# Reshaping a minibinder for a RelA/SpoT domain-containing protein

The surface covered by this 69-residue minibinder ran from a group of β-strands across several neighboring helices of its target, a RelA/SpoT domain-containing protein from Mycobacteriales. It offered exposed backbone, nonpolar side chains and charges of both signs. The binder met the strand region with an N-terminal loop and a strand of its own, while its first and second helices continued across the rest of the site.

Target sequence, which may be a single domain of the protein: MSTTIGPNEHGIEEIFQALDTLEAWRAAHARPLQAATMGLRSRVATMGCSQIEVSQRLERIPTIIDKLRREPGMNLGRMADIGGCRAVLRDVDEVRRVQSRYAGAAVTVRTRDYVEQPKSDGYRAVHVIVRYHGRLIEVQLRTQVQHEWAYTVESVTSRFGLDIKAGGGPRPVHDWFVAVSEAMALEEYGEPVAPELLRRVDTLRAAAQPYLQGVRR

Starting binder sequence: MRFDDSDDDDDNKEWYRLDYDREDYRDYLKGHPSEKFPVLNMLRRAREEFEEDFYDDDDDDRYRRRRRR

Backbone model:
């Protein structure tokens, strides 16, 4: 055996052990995720809602590591979004009907409602944290309109290297998406979008445009 | 960053879709004329403009779908 391995020989082994532990923890969410997704599909069907889309995800290892690094007090047992499933439903009424089937259910740990009070970046949905087989799974309930917004934000973040979700990114882009979220919520309710909000959307779009052109980085 | 196949930060691509009726999604919007969703339609067009060099009617790149059940 090498006796001159650098001072990080034990550090390398600890890194491998930590990665093995992380992968095992992540992999342990696969069966709970399947159960949560089946439970979500069942609730959508029972409430007679549109099955536009049901989807699921295990979070990527680099993303889990990044979350742990950014939140020093976080531990893997508290992370509720390693496994996630999502239903895209027709409108807010359908979201509320499916949400009602989680209220009082033994699997339900907590509910976060971002429909009327969106996140600071404009994100709207209902999130239900459930527990299956001892693991937390995040259930996301979105309308078609809310999903279109969220899909676009993620696409922009990825394509142009913008960190909009964390309250970062260029201010005009952030403010544009917030204003768009407000306007789209009104459209979804069938309410008029005030002319000043439409002008604000247009003004912010123009201010955001330089950051959203085909970036050659 | 763009086209680096090892660093795909696009969370949209991490979601696996269980096969569901994409036509319901389009039928819903057909029943709501575009003048009722001007901002939604503006957002869709803006996203297409952001992707204009690689724009394609092939929606499979956006979501995986199954036709079997």
């Amino acid at each position: 055996m090498s006796t001159t391995i650098g001072p990080n020989e034990h550090g390398i082994e600890e890194i491998f052990q930590a990665l093995d532990t992380l992968e095992a923890w992540r992999a342990a969410h696969a069966r709970p995720l399947q159960a949560a997704t089946m439970g979500l599909r069942s609730r959508v069907a029972t409430m007679g809602c549109s099955q536009i889309e049901v989807s699921q995800r295990l979070e990527r290892i680099p993303t889990i590591i990044d979350k742990l690094r950014r939140e020093p007090g976080m531990n893997l047992g508290r992370m509720a979004d390693i496994g996630g499933c999502r239903a895209v439903l027709r409108d807010v009424d359908e979201v509320r009907r499916v949400q009602s089937r989680y209220a009082g259910a033994a699997v339900t740990v907590r509910t976060r409602d971002y429909v009327e009070q969106p996140k600071s970046d404009g994100y709207r949905a209902v999130h239900v944290i459930v527990r299956y087989h001892g693991r937390l799974i995040e259930v996301q309930l979105r309308t078609q309109v809310q999903h279109e917004w969220a899909y676009t934000v993620e696409s922009v973040t990825s394509r142009f290297g913008l960190d909009i979700k964390a309250g970062g990114g260029p201010r005009p882009v952030h403010d544009w998406f917030v204003a768009v979220s407000e306007a789209m919520a009104l459209e979804e309710y069938g309410e008029p979008v005030a002319p000043e909000l439409l002008r604000r959307v247009d003004t912010l779009r123009a201010a955001a445009q330089p950051y959203l052109q085909g970036v050659r980085r | 960053m763009r086209f680096d196949d090892s660093d795909d930060d696009d969370d949209n691509k991490e979601w696996y879709r269980l096969d569901y009726d994409r036509e319901d999604y389009r039928d819903y919007l057909k029943g709501h004329p575009s003048e009722k969703f001007p901002v939604l339609n503006m957002l869709r067009r803006a996203r297409e403009e952001f992707e204009e060099d690689f724009y394609d009617d092939d929606d499979d790149d956006r979501y995986r779908r199954r036709r079997r059940r």

All structures and binding outcomes described here were computational estimates, and none was measured. At each step, one or more replacements were made in the best binder so far, called the reference, and the variant was compared with it.

## Step 1: R45E

The replacement R45E left the score essentially unchanged. Arg45, in the binder's second helix, had no lasting contact with the target, and neither did the glutamate, although the pose shifted. The charge reversal was probably tolerated because the position had no partner across the interface. The starting design remained the reference.

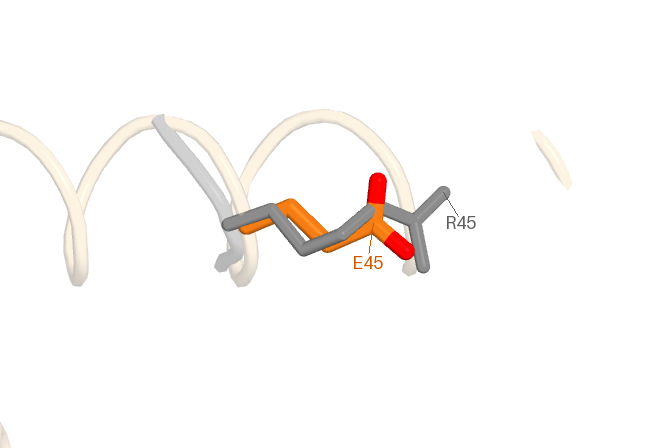
Binder replacement R45E, with the old side chain in gray and the new in orange; target residues, blue in these close-ups, were too distant to be drawn here. In every panel, a dashed line is a polar contact in that particular model; the description keeps to bonds found in a majority of the models.

## Step 2: L43E

With L43E, predicted affinity fell sharply. Leu43 projected from the second helix into a largely nonpolar patch formed by target Trp149, Thr152, Trp176, Val180 and Met184. The variant could not be placed on the target with confidence. Burying a carboxylate costs it its hydration, and this patch offered no positive charge in return, which probably explained the loss. Leucine was retained.

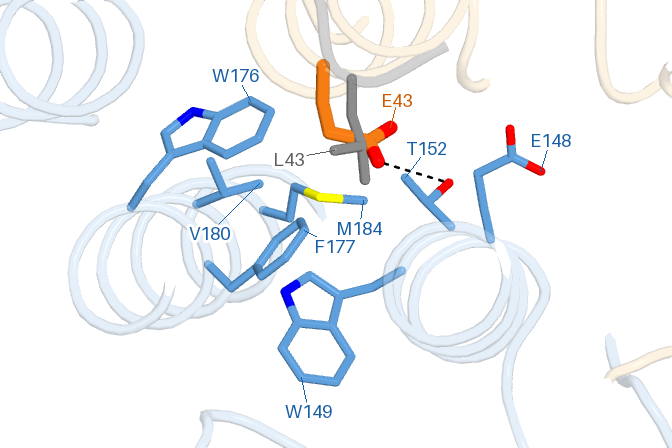
Binder replacement L43E among target Trp149, Thr152, Trp176, Val180 and Met184.

## Step 3: W15Q

The W15Q variant scored below the reference. Trp15, in the loop just before the binder's strand, lay against target Ser55, Gln56, Arg57, Gly84, Cys85, Arg86 and Gln140. No reliable pose emerged with glutamine. A broad, flat indole can cover both backbone and arginine side chains, and a smaller, flexible amide presumably could not do the same. The replacement was discarded.

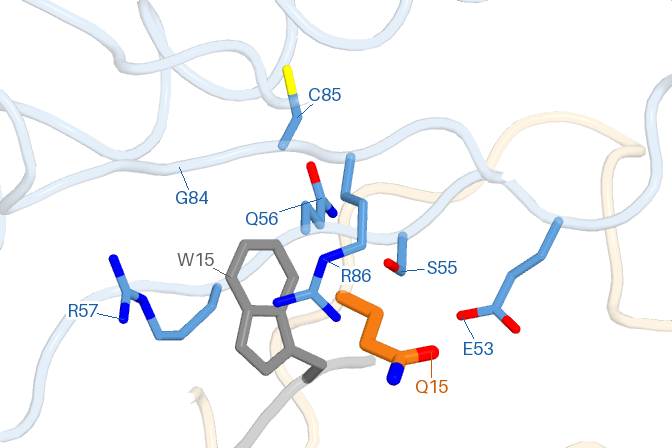
Binder replacement W15Q, overlaid on the earlier pose, with target Ser55, Gln56, Arg57, Gly84, Cys85 and Arg86.

## Step 4: F37V, F50E and E51D

Together, F37V, F50E and E51D were computed to be unfavorable. In the reference, binder Phe37 rested on target Glu187 from the loop before the second helix. Within that helix, Phe50 met target Val156, Phe160 and Leu212, while Glu51 only grazed target Ser155 and Arg159.

The variant's placement was uncertain. Introducing a charge among the nonpolar neighbors of position 50 was a plausible cause of the decline, but its effect could not be separated from those of the other replacements. None was kept.

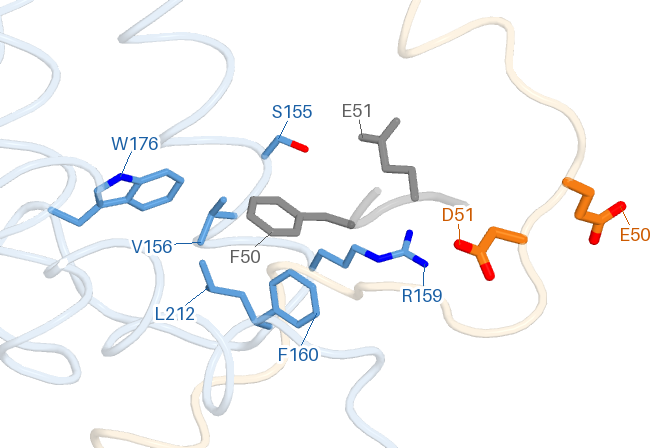
Binder replacements F50E and E51D, overlaid on the earlier pose, near target Ser155, Val156, Arg159, Phe160 and Leu212.

## Step 5: L18F, Y20F and F37L

The combination of L18F, Y20F and F37L was predicted to destabilize the complex greatly. In the binder's strand, Leu18 had touched target Thr37 and paired through its backbone with target Val54, while Tyr20 lay against target Glu53. Binder Phe37 had contacted target Glu187.

All three replacements looked conservative, yet no dependable pose was found. Extra bulk at position 18, loss of the hydroxyl at 20 or loss of the ring at 37 could each have contributed, and the contacts did not distinguish among them. The reference stood.

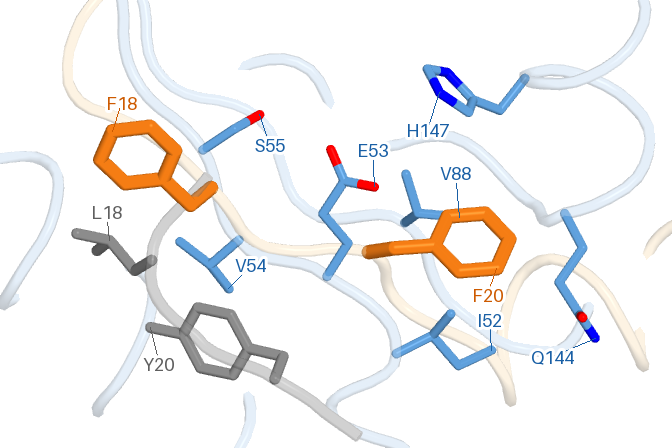
Binder replacements L18F and Y20F, overlaid on the earlier pose, beside target Ile52, Glu53, Val54 and Ser55.

## Step 6: D24E, A46F and D53L

Predicted affinity rose with D24E, A46F and D53L. In the second helix, Ala46 had scarcely reached target Trp176 and Arg205, whereas Phe46 engaged both, along with target Thr152, Val156 and Leu212. In the first helix, Asp24 had only brushed target Ile52. The longer Glu24 settled against it, hydrogen-bonded to target Ser50 and formed a salt bridge with target Arg90. Binder position 53 had no regular partner before or after.

The pose shifted, and binder Asn12 gained a hydrogen bond to target Ser155. Binder Met42 and Glu49 lost their contacts with target Arg205, as did binder Leu43 with target Trp176. Better filling of the nonpolar surface and the longer reach of glutamate may both have outweighed these losses, although neither was tested alone. The variant became the reference.

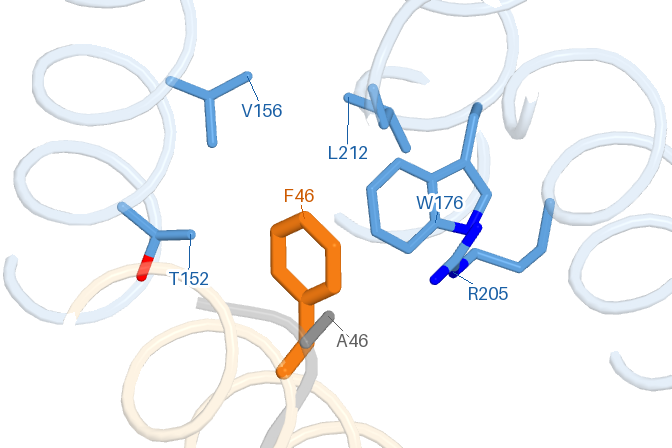
Binder replacement A46F with target Thr152, Val156, Trp176, Arg205 and Leu212.

## Step 7: D5E, Y16F and D19E

A variant carrying D5E, Y16F and D19E scored about level with the new reference. Binder loop position 5 stayed free of the target. In the strand, Phe16 preserved the backbone hydrogen bond to target Gln56. Glu19, like aspartate, formed a salt bridge with target Arg41, a hydrogen bond to target Gln51 and a backbone pairing with target Val54. These interactions survived a shift in pose, which probably accounted for the neutral result. The replacements were not adopted.

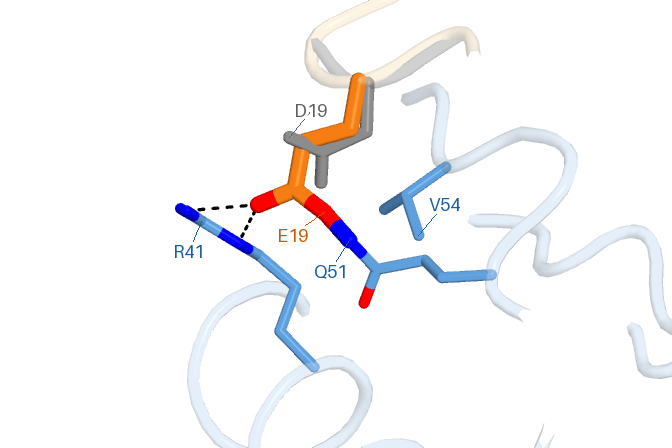
Binder replacement D19E with target Arg41, Gln51 and Val54.

## Step 8: R2A, S6E and D59R

Introducing R2A, S6E and D59R hardly altered predicted affinity. Binder Arg2 had touched target Tyr123 and Ala150, but also lay near the like charge of target Arg142, so alanine removed both contact and possible repulsion. Loop positions 6 and 59 remained unengaged, and in the shifted pose binder Glu51 gained a hydrogen bond to target Ser155. These effects were presumably small or offsetting, and the reference was unchanged.

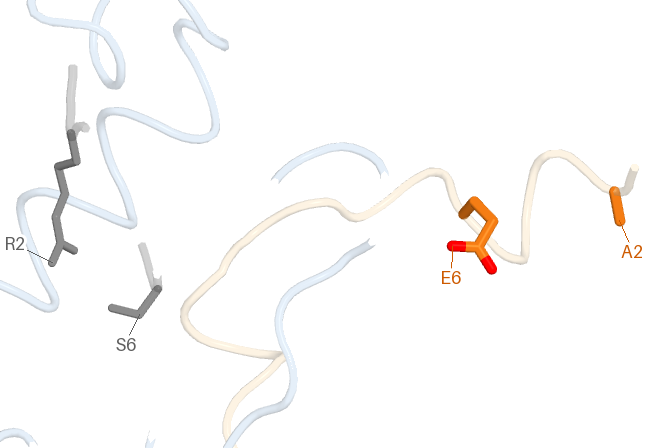
Binder replacements R2A and S6E, with the old binder overlaid on the new pose and no target residue near enough to draw.

## Step 9: Y28V

Y28V was computed to be roughly neutral. Tyr28, in the first helix, had leaned on target Arg90 and Gln144, and the shorter valine held neither. As the pose shifted, binder Tyr25 lost contact with target Gln144 and Glu148, and binder Val39 with target Val180, while binder Phe37 picked up target Val145. The interface apparently absorbed the loss of the ring, but valine was not carried forward.

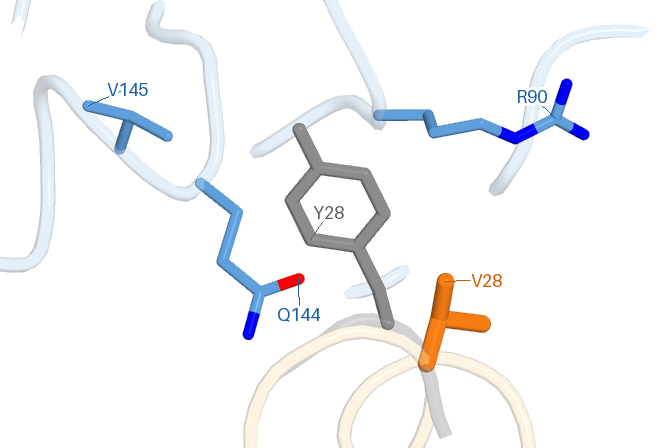
Binder replacement Y28V beside target Arg90, Gln144 and Val145.

## Step 10: D4P, D8E and R62E

The set D4P, D8E and R62E was neither superior nor inferior by the score. All three positions lay in binder loops, and none of the new residues engaged the target persistently in the shifted pose. Binder Arg62 had approached target Arg159, but relieving that pairing of like charges brought no evident benefit, perhaps because the loop was mobile. The set was dropped.

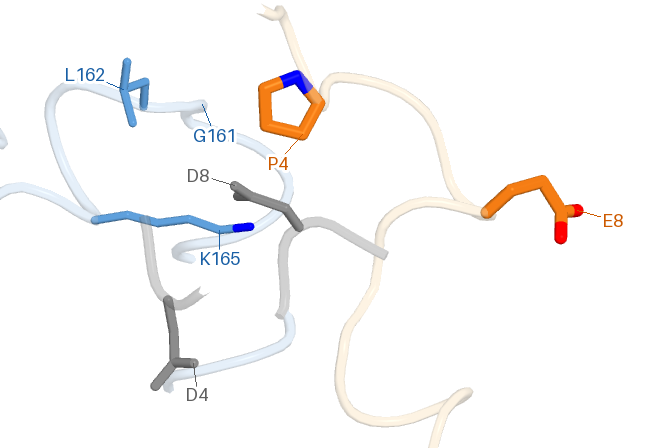
Binder replacements D4P and D8E, with the old binder overlaid on the new pose, near target Gly161, Leu162 and Lys165.

## Step 11: F50L

The F50L variant scored above the reference. Phe50 by now contacted target Ser155, Val156, Arg159 and Phe160, and leucine kept the same partners. The differences appeared nearby as the pose shifted: binder Phe46 reached target Val215, binder Leu53 met target Gly214, and binder Glu49 hydrogen-bonded to the backbone of target Arg216. Binder Arg47 lost its hydrogen bond to target Thr152.

A smaller side chain may have let the second helix fit more closely against the target's C-terminal segment. Unlike the glutamate of step 4, leucine also kept the position nonpolar. F50L entered the reference.

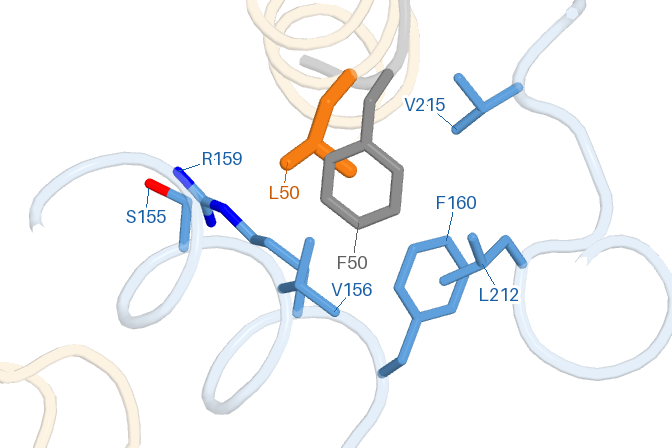
Binder replacement F50L with target Ser155, Val156, Arg159, Phe160, Leu212 and Val215.

## Step 12: G31E

G31E was predicted to stabilize the complex. Gly31, in the first helix, had made no sustained contact, whereas Glu31 formed a salt bridge with target Arg90, also a partner of binder Glu24. Elsewhere, binder Arg44 exchanged packing against target Glu148 for a salt bridge, and binder Arg47 lost contact with target Thr152. Charge complementarity was the likely benefit, possibly aided by glutamate's greater helix propensity. This variant became the reference.

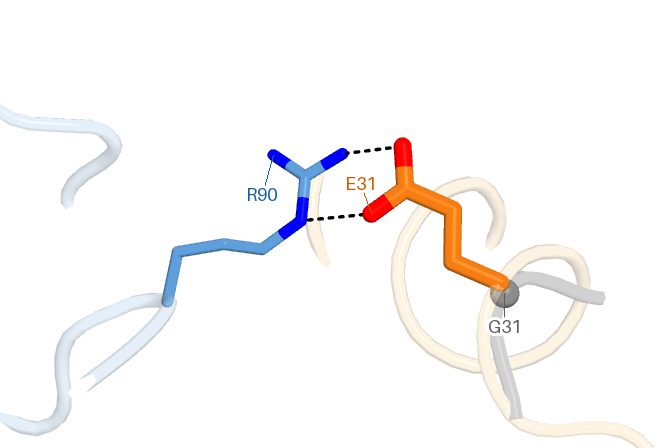
Binder replacement G31E beside target Arg90.

## Step 13: D11R

After D11R, predicted affinity stayed about the same. Asp11, in the N-terminal loop, had formed a salt bridge with target Arg57 and a backbone hydrogen bond to target Glu154, but its charge lay close to those of target Glu59 and Glu154. Arginine merely skimmed target Ser158, and binder Asp10 and Asn12 also lost contacts. On this surface of mixed charge, attraction and repulsion may have disappeared together. Aspartate was retained.

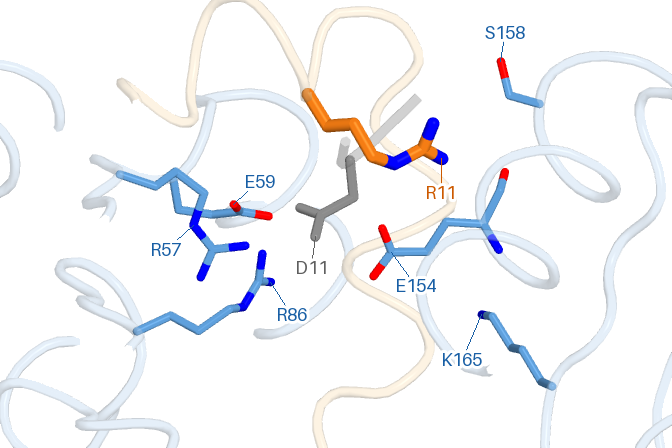
Binder replacement D11R near target Arg57, Glu59, Glu154 and Ser158.

## Step 14: N12L, Y16F and R47H

Combining N12L, Y16F and R47H made no clear difference to the score. Binder Asn12 had hydrogen-bonded to target Ser155 and the backbone of target Tyr151, while leucine instead rested on target Ser158. Binder Phe16 again kept its backbone pairing. In the second helix, His47 gave up arginine's salt bridge with target Glu148 but gained hydrogen bonds to target Thr152 and Ser155. Target Arg57 switched its salt bridge from binder Asp11 to binder Glu14. Gains and losses seemed to balance, and the reference was kept.

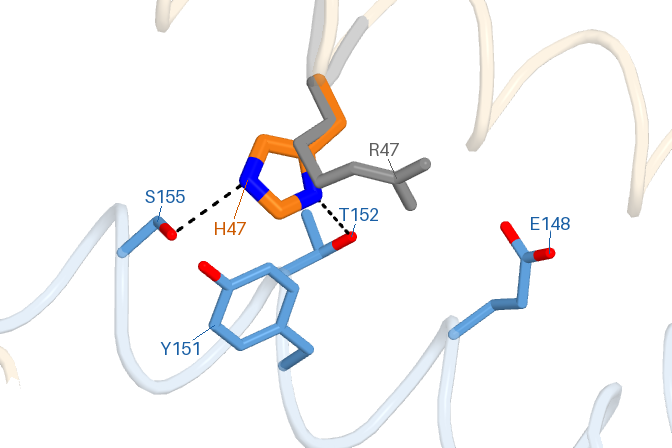
Binder replacement R47H with target Glu148, Tyr151, Thr152 and Ser155.

## Step 15: N12S, E14W and E51G

With N12S, E14W and E51G, the design scored far below the reference. Binder Glu14 had lain against target Arg57 and Arg60, forming a salt bridge with the latter. Binder Asn12 had supplied hydrogen bonds, and binder Glu51 had marginal contact with target Tyr151.

The variant adopted a different pose in which none of the new residues held the target. Loss of the loop's polar interactions could have been responsible, as could a glycine weakening the second helix. All three replacements were rejected.

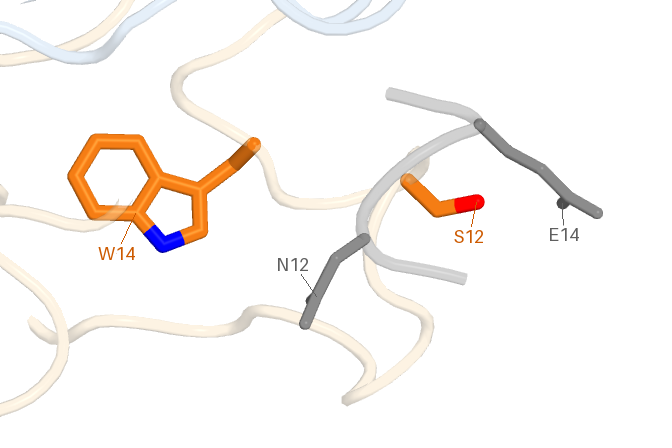
Binder replacements E14W and N12S, with the old binder overlaid on the new pose and no target residue within drawing range.

## Step 16: D10Y, W15A and Y16F

The replacements D10Y, W15A and Y16F were computed to be strongly unfavorable. Binder position 10 lost its contact with target Ser158, Ala15 retained nothing of tryptophan's broad footprint, and Phe16 no longer paired with target Gln56. In the shifted pose, binder Asp11 also lost its salt bridge, while binder Arg22 and Tyr25 found new contacts around target Glu191.

Removal of the indole was the likeliest cause, since W15Q alone had lowered the score and Y16F had appeared in neutral variants. A contribution from the other replacements could not be excluded, and the variant was discarded.

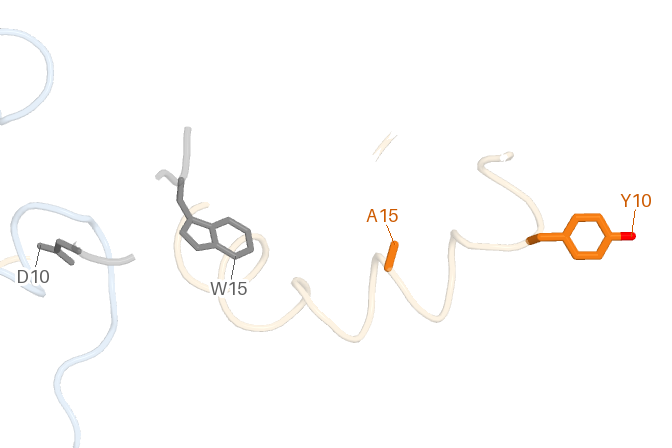
Binder replacements W15A and D10Y, with the old binder overlaid on the new pose and no target residue close enough to show.

## The design with D24E, G31E, A46F, F50L and D53L

The best design overall was the reference established in step 12, which combined the replacements of steps 6, 11 and 12. It was far superior to the starting binder by the score, and its interface was predicted with confidence.

Final binder sequence: MRFDDSDDDDDNKEWYRLDYDREEYRDYLKEHPSEKFPVLNMLRRFREELEELFYDDDDDDRYRRRRRR

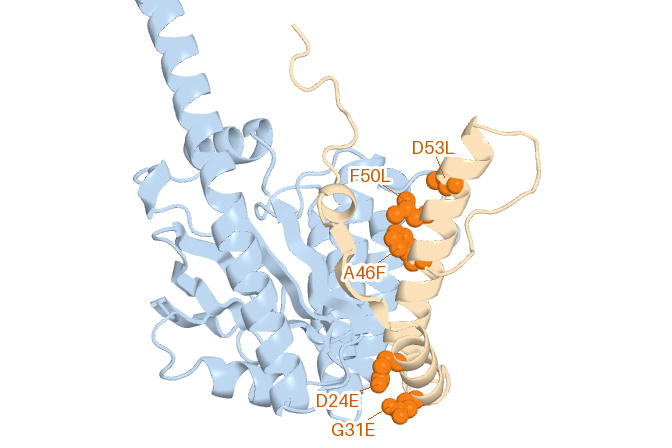
The whole final complex, with the target in pale blue, the binder in pale orange and side chains that differ from the start as orange spheres.

## What the predictions favored on this target

Against the target's helices, the predictions favored a nonpolar face on the binder's second helix. Leucine at position 43 suited the patch around target Trp149 and Met184, and leucine outscored phenylalanine at 50, beside target Val156 and Phe160. Binder Phe46 filled the space between them, although its benefit was seen only in combination. Against the target's strands, the predictions favored the large aromatic ring of binder Trp15, followed by a strand whose backbone paired with target Ile52, Val54 and Gln56.

Around these regions, the preferred design matched the target's charges. Binder Glu24 and Glu31 faced target Arg90, with the clearest evidence for Glu31, and binder Glu14 faced target Arg60. Replacements near the binder's ends and at positions 11, 28 and 45 made little difference.

The changes most clearly disfavored were a buried charge at binder position 43 and a smaller side chain at 15. Grouped replacements also argued, less directly, against an acid at 50, against altering Leu18 and Tyr20 along with Phe37, and against removing the polar contacts of Asn12 and Glu14 while placing glycine in the second helix.